The target was a BetI-type transcriptional repressor C-terminal domain-containing protein from Pseudomonadota.

Target sequence: MLELLRRHMDAEAMQLTTLMGDNAQLPEQMLARLEAWASTLNHDADWCMLSIELQLHARRSPSFATEYQKVWDRHQSEIGGVIDLLFEKLGRSTPAEPHELAAAFMALSHGLALQKTADRQELTGRLIMVFLRGLIASST

Starting nanobody, numbered sequentially: QVQLQESGGGLVQAGGSLRLSCAVSGISVKSLTTYWYRQAPGKQRELVAIIFKNGFPLYADSAKGRFTISRDNTKNTVYLQMDNLKPEDTAVYYCNAARKKDDYWGQGTQVTVSS

Backbone model:
């Protein structure tokens, strides 16, 4: 299960990077592709729930906790790279360290997945984009 | 003025190895996210590997386990080590980097893998 989670996390980072496209495109086109991806793909809720279950298991098993932490830290570095790249393409500076922002967005997505009911599955991606746009608006 | 120059391409037998270099001038390579792309004849350009400013690499599925992107800040160069090459890896390989609104491309280096 942990190797499946790691593969999913790597694939997500690559998908996000690919959706941002090359630098010849306009920033608003890049954001529109990210928003479309977020609004039509709520599949990360199942993967976030798996990640949470494995995290709870890690609390009971120190050797598993070490391996889980490697997967988490890897993904945080990937998402930090994606955030840094996104702001670079927007011509803006991140308002906090990309690594810290990655941790914040990962916490947000996991928290929203945990609190989501079956009737409200679509909200995670939309809310993540609301926070991202707010972060962009506060950047210089 | 920022410039990217690829080198290290050539003809190699299947199963062989090549190391591509992307020499960067005019800016520190550690301030760039750097990409390797490739384009085979009649196909769309595809992403092969990325190294982010934080030094963390990502790979396309076609490259995983066989290719390694790396950066040497002292030589201001990004590398693509390609191992266990296959005929389908035959393409022109491009180094690309982004900084804000600027988009820098090398001229490309040909890699040909014979069966």
């Amino acid at each position: 299960m942990l190797e499946l989670l790691r593969r999913h996390m790597d694939a997500e980072a690559m998908q996000l990077t690919t959706l941002m496209g090359d630098n010849a495109q306009l920033p608003e086109q890049m954001l529109a592709r990210l928003e479309a991806w977020a609004s039509t793909l709520n599949h990360d809720a199942d993967w976030c729930m798996l990640s949470i279950e494995l995290q709870l298991h890690a609390r009971r098993s120190p050797s598993f906790a070490t391996e889980y932490q490697k997967v988490w830290d890897r993904h945080q570095s990937e998402i930090g790279g994606v955030i840094d790249l996104l702001f670079e393409k927007l011509g803006r500076s991140t308002p906090a360290e990309p690594h810290e922002l990655a941790a914040a967005f990962m916490a947000l997505s996991h928290g929203l997945a945990l609190q989501k009911t079956a009737d409200r599955q679509e909200l995670t991606g939309r809310l993540i984009m609301v926070f991202l746009r707010g972060l962009i608006a506060s950047s210089t | 003025q920022v410039q990217l120059q690829e080198s290290g391409g050539g003809l190699v037998q299947a199963g062989g190895s090549l190391r591509l270099s992307c020499a960067v001038s005019g800016i520190s390579v550690k301030s760039l996210t750097t990409y390797w792309y490739r384009q085979a004849p009649g196909k769309q350009r595809e992403l092969v590997a990325i190294i982010f400013k934080n030094g963390f690499p990502l790979y396309a599925d076609s490259a995983k386990g066989r290719f390694t992107i790396s950066r040497d800040n002292t030589k201001n160069t990004v590398y693509l080590q390609m191992d266990n090459l296959k005929p389908e890896d035959t393409a022109v390989y491009y180094c690309n980097a982004a900084r804000k609104k600027d988009d820098y491309w090398g001229q490309g280096t040909q890699v040909t893998v014979s069966s």

All structures were computed, and every change in binding was a model's estimate of the interface rather than a measurement.

Trial 1 changed D to A at position 103, in the nanobody's CDR3, and predicted affinity was essentially unchanged. D103 had rested against target N23, whereas A103 made no steady contact. Binder R45 gained a salt bridge to target D22, which may have offset the loss. The starting design remained the incumbent.

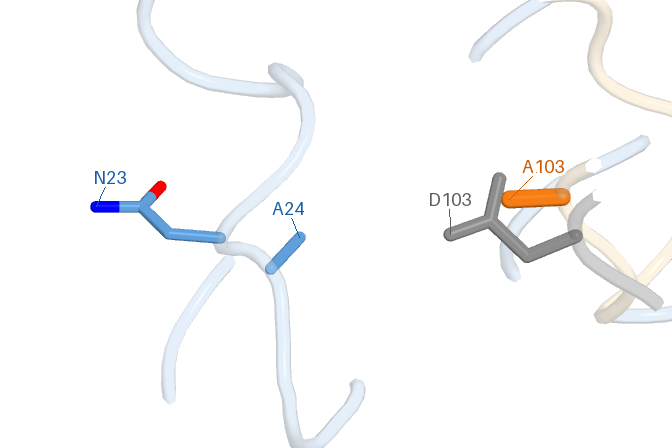
D to A at position 103, with the old side chain gray, the new one orange, and target N23 and A24 blue. In every panel, a dashed line is a polar contact in that particular model; the description keeps to bonds found in a majority of the models.

Trial 2 combined F to H at position 52 with K to H at position 53, both in CDR2. Predicted affinity was far lower. F52 had lain against target G81 and V82, and K53 had formed salt bridges with target D84 and E88. The variant could not be placed reliably. Histidine, polar and mostly uncharged, probably suited neither role well.

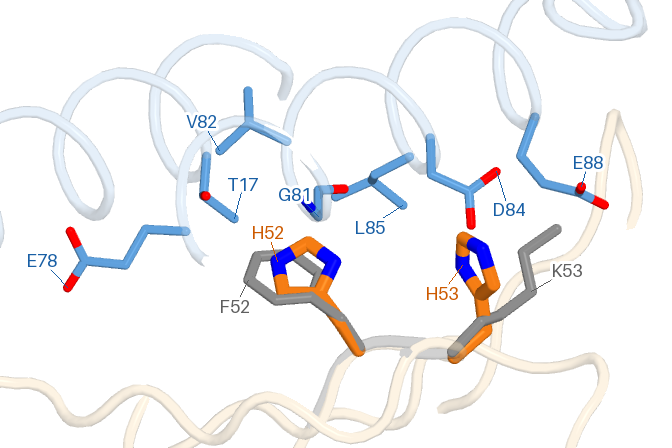
Histidines at positions 52 and 53, overlaid on the earlier pose, near target G81, V82, D84 and E88.

Trial 3 paired F to Y at position 52 with N to D at position 54, and predicted affinity fell sharply. Binder N54 had hydrogen-bonded to the backbone of target S77, and no dependable binding geometry emerged for the variant. Aspartate's inability to donate a hydrogen bond, or tyrosine's hydroxyl on a nonpolar patch, could have been responsible.

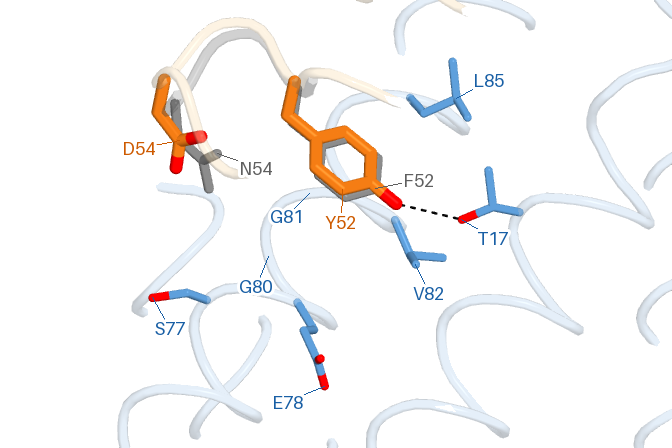
F to Y at position 52 and N to D at position 54, with target S77, G81 and V82.

In trial 4, K to R at position 53 gave higher predicted affinity and became the incumbent. Lysine had bridged to target D84 and E88, while arginine bridged only to D84. It preserved a positive charge beside this acidic pair, but the contacts did not explain the gain.

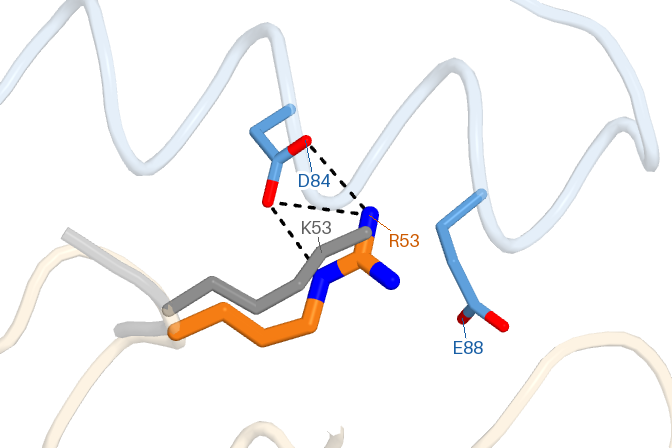
K to R at position 53, beside target D84 and E88.

Trial 5, F to Y at position 56 in CDR2, left predicted affinity about level and was not kept. F56 had touched target R74, S77 and E78, and Y56 retained R74 and S77. This polar stretch of helix seemed to tolerate a hydroxyl without rewarding it.

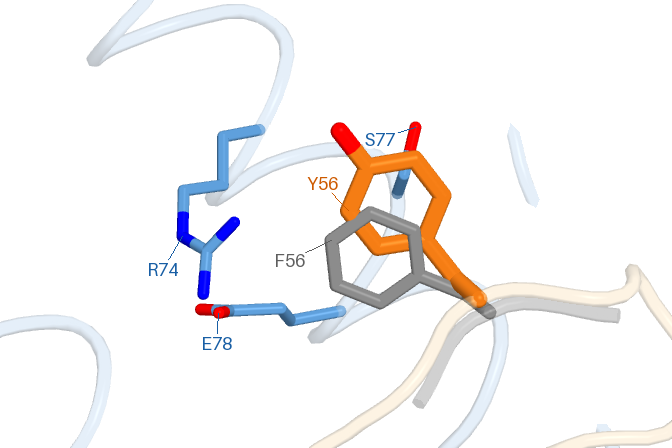
F to Y at position 56, with target R74, S77 and E78.

Trial 6 changed R to N at position 99 in CDR3. Predicted affinity was much lower, although both side chains only grazed target E88. Binder L47 lost its contact with target M14, while binder K100 gained one with target G91. The positive charge near E88 may have mattered more than the faint contact suggested.

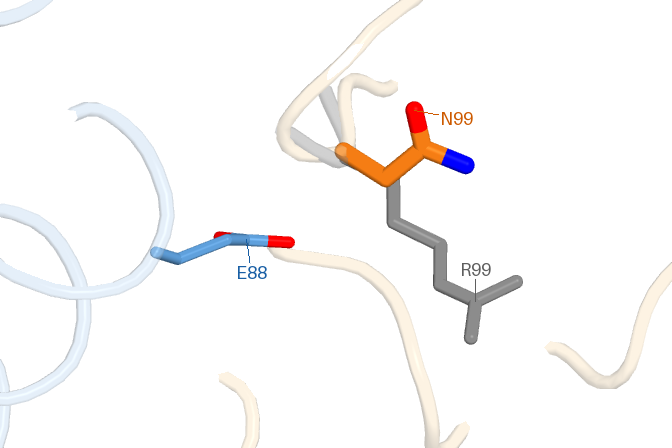
R to N at position 99, near target E88.

With I to N at position 50 in CDR2, trial 7 lowered predicted affinity. Isoleucine had packed against target M14 and T17, which asparagine scarcely reached. A new hydrogen bond from binder D103 to target N23 apparently could not make up for the lost nonpolar packing.

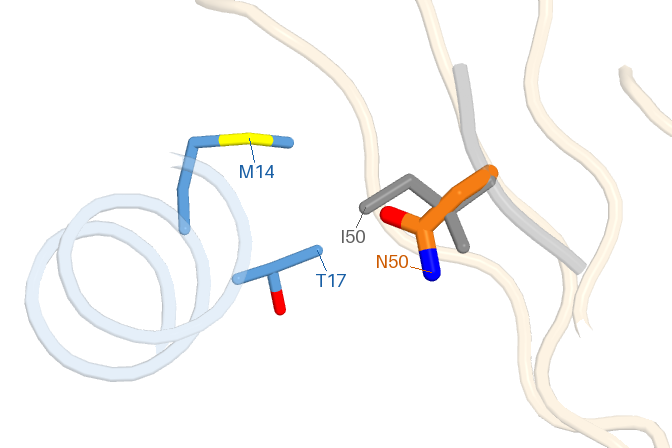
I to N at position 50, with target M14 and T17.

Trial 8 joined Y to F at position 35 in CDR1 with I to Y at position 50, and predicted affinity was lower. Y50 still met target M14 and T17 and added a hydrogen bond to T17. Position 35 remained marginal, losing a faint contact with target K89. Binder F52 gained target L85, but binder L58 lost target M14, so the larger ring at 50 may have disturbed its neighbours.

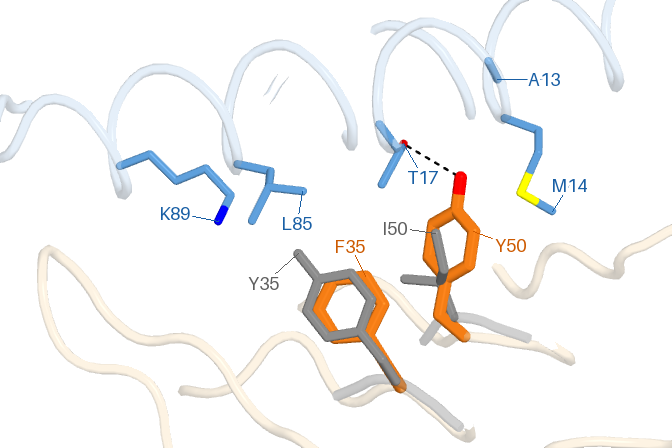
Y to F at position 35 and I to Y at position 50, with target M14, T17, L85 and K89.

Trial 9 made the substitution K to Y at position 100 in CDR3. Predicted affinity dropped steeply. K100 had leaned on target E88 and hydrogen-bonded to it through its own backbone, whereas the variant's placement was uncertain. Tyrosine has the same backbone, so lost charge or added bulk was the likelier cause.

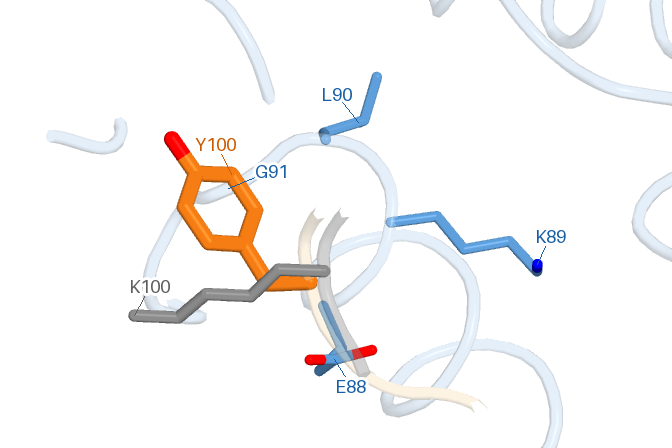
K to Y at position 100, overlaid on the earlier pose, with target E88 through G91.

In trial 10, F to L at position 52 and L to F at position 58, both in CDR2, gave far lower predicted affinity. L52 kept target G81 but lost V82. F58 kept target A13 and M14 and traded E78 for T17, while binder L47 lost target M14. Moving the ring between these sites seemed to spoil the fit, although both stayed hydrophobic.

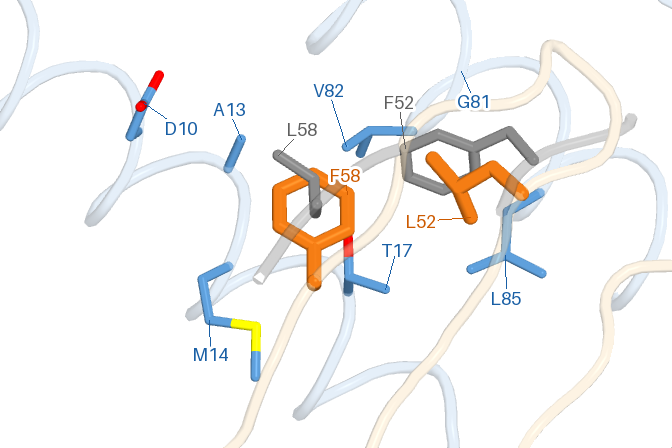
F to L at position 52 and L to F at position 58, with target A13, M14, T17, G81 and V82.

Trial 11 tested L to D at position 58, and predicted affinity was much lower. Leucine had covered target A13, M14 and E78, and the variant found no reliable orientation. A carboxylate was probably unwelcome both against the nonpolar pair and beside the glutamate.

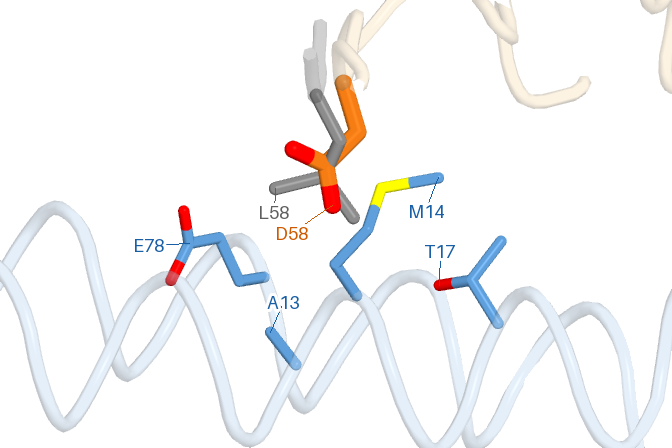
L to D at position 58, with target A13, M14 and E78.

Trial 12, F to I at position 52, lowered predicted affinity greatly. The ring had sat on target G81 and V82, but the isoleucine variant could not be positioned with confidence. Glycine leaves a shallow opening on a helix, which a flat ring may cover better than a short, branched side chain.

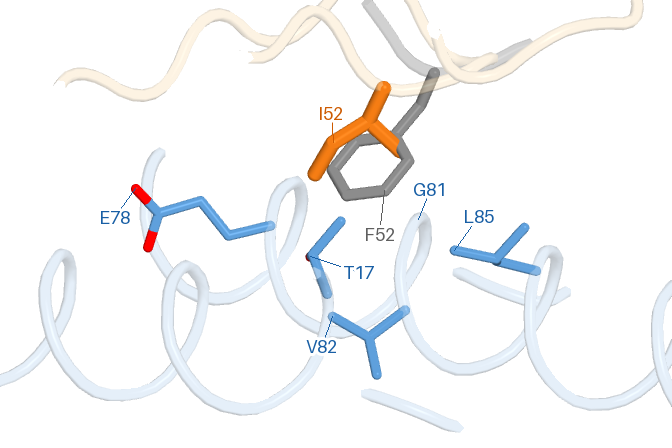
F to I at position 52, with target G81, V82 and L85.

Trial 13 combined L to Y at position 58 with Y to S at position 59. Predicted affinity was far lower. L58 had packed against target A13, M14 and E78, and Y59 had only brushed M14. The new complex was too uncertain to interpret, leaving crowding at 58 and lost structural support from 59 both plausible.

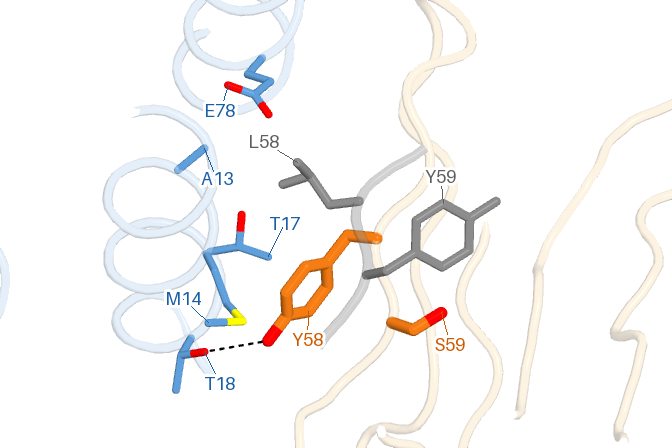
L to Y at position 58 and Y to S at position 59, with target A13, M14 and E78.

After T to Q at position 33 in CDR1, trial 14 showed lower predicted affinity. Both residues packed against target L85, so the contacts offered no explanation. Compact threonine may simply have suited that leucine better than a long, flexible amide.

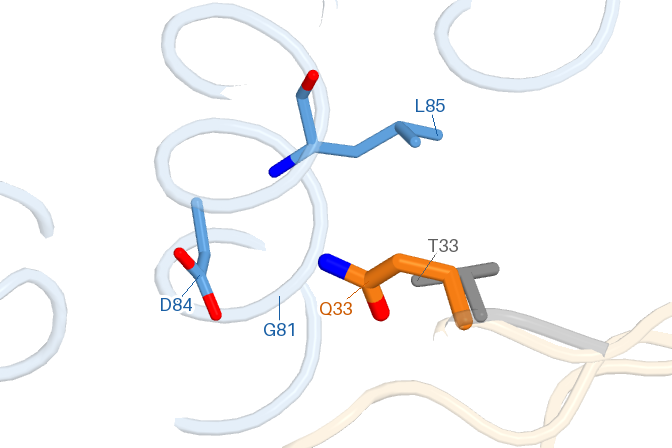
T to Q at position 33, with target G81, D84 and L85.

Trial 15 paired A to F at position 98 with D to R at position 102, both in CDR3. Predicted affinity rose, and the pair joined R53 in the incumbent. A98 had hardly reached target E88, whereas F98 spread across target N23, E88 and K89. Binder D103 gained a hydrogen bond to target N23, and binder I50 lost target T17. Position 102 made no steady contact either way. The added packing may have helped, but so might the charge reversal against an acidic target.

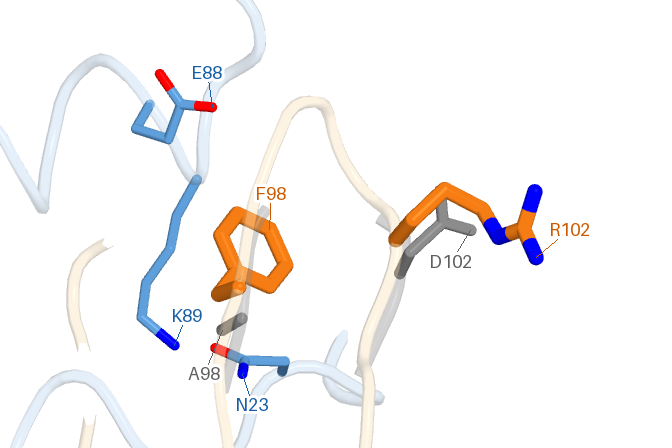
A to F at position 98 and D to R at position 102, with target N23, E88 and K89.

In trial 16, F to W at position 52 made predicted affinity much lower. F52 by then touched target G81, V82 and L85. Tryptophan lost L85, and binder N54 lost its hydrogen bond to the backbone of target S77, suggesting that the larger ring had shifted the loop.

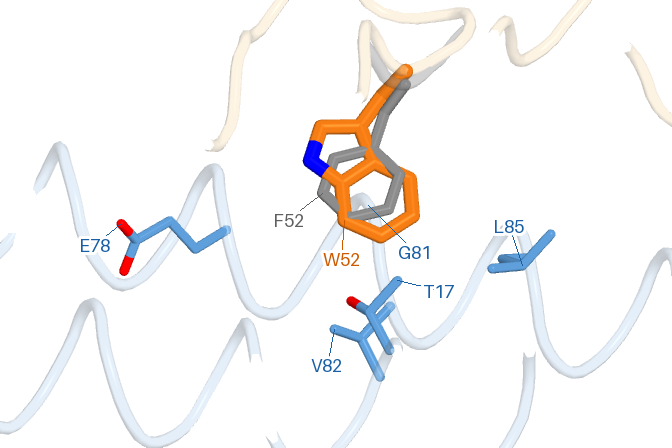
F to W at position 52, with target G81, V82 and L85.

Trial 17 changed A to Y at position 97 and D to L at position 103, both in CDR3, and predicted affinity fell a long way. Neither residue at 97 steadily touched the target. L103 still lay against target N23, but without the hydrogen bond. Binder F98 exchanged target N23 for A24, and binder I50 regained target T17. The missing bond or a loop reshaped by tyrosine could have accounted for the fall.

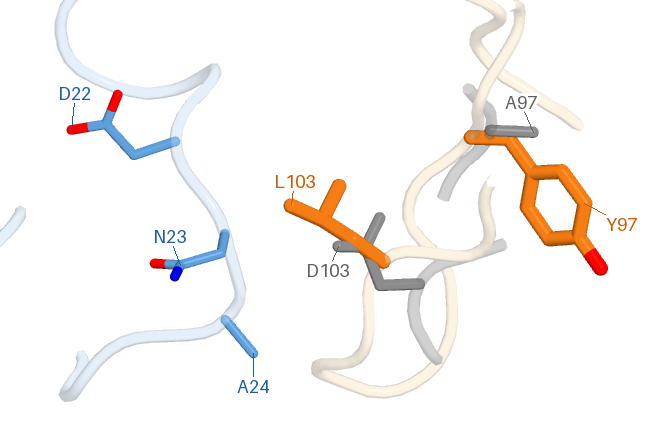
A to Y at position 97 and D to L at position 103, with target D22, N23 and A24.

Trial 18 combined S to P at position 28 in CDR1 with F to T at position 56. Predicted affinity was higher, and both substitutions were kept. Position 28 had no steady target contact before or after, and T56 retained target S77 and E78 while losing R74. These contacts did not explain the gain. Proline may have stiffened CDR1, or threonine may have better suited the polar surface.

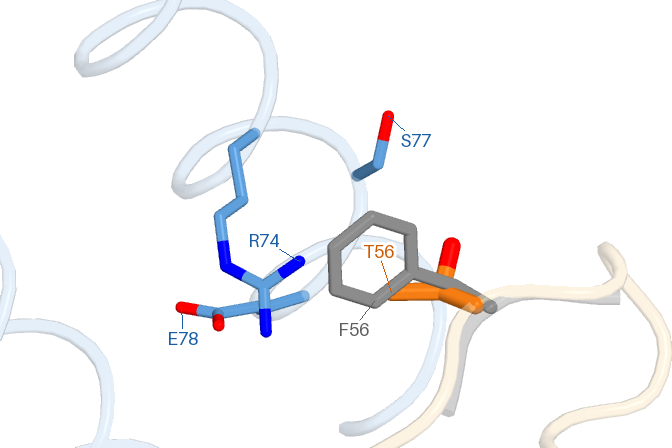
F to T at position 56, with target R74, S77 and E78.

That incumbent was the best design overall, carrying P28, R53, T56, F98 and R102. Its predicted affinity was far higher than the starting design's, and its interface was modelled with confidence.

Final sequence: QVQLQESGGGLVQAGGSLRLSCAVSGIPVKSLTTYWYRQAPGKQRELVAIIFRNGTPLYADSAKGRFTISRDNTKNTVYLQMDNLKPEDTAVYYCNAFRKKRDYWGQGTQVTVSS

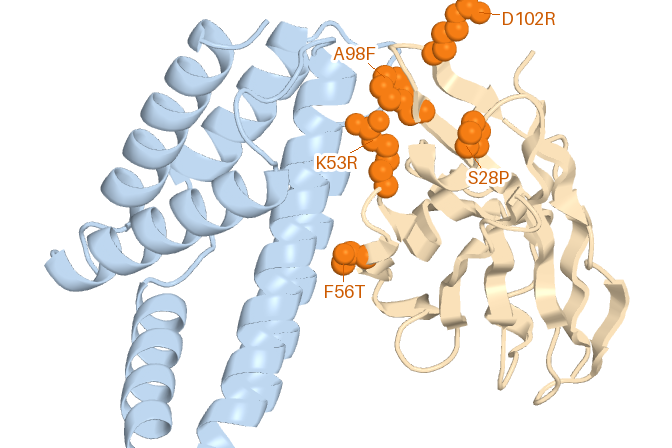
The final complex, with the target pale blue, the binder pale orange, and side chains that differ from the start as orange spheres.

The predictions favored a closely fitted nonpolar centre: binder F52 on target G81, V82 and L85, binder L47, I50 and L58 across target A13, M14 and T17, and compact binder T33 on target L85. Beside it they favored positive side chains. In the final model, binder R53 bridged to target D84 and E88, while binder R99 and K100 engaged E88 through a salt bridge and a backbone hydrogen bond, respectively. The best design also kept binder N54 bonded to the backbone of target S77, with a small polar residue at 56 and a ring at 98 over target N23, E88 and K89, though none of these three was tested alone.

The predictions argued against replacing F52, even with another hydrophobic residue, and against asparagine at 50, aspartate at 58, glutamine at 33, or giving up the basic residues at 99 and 100. Aromatic rings at 50 and 58 also fared poorly, but were tried only alongside other substitutions.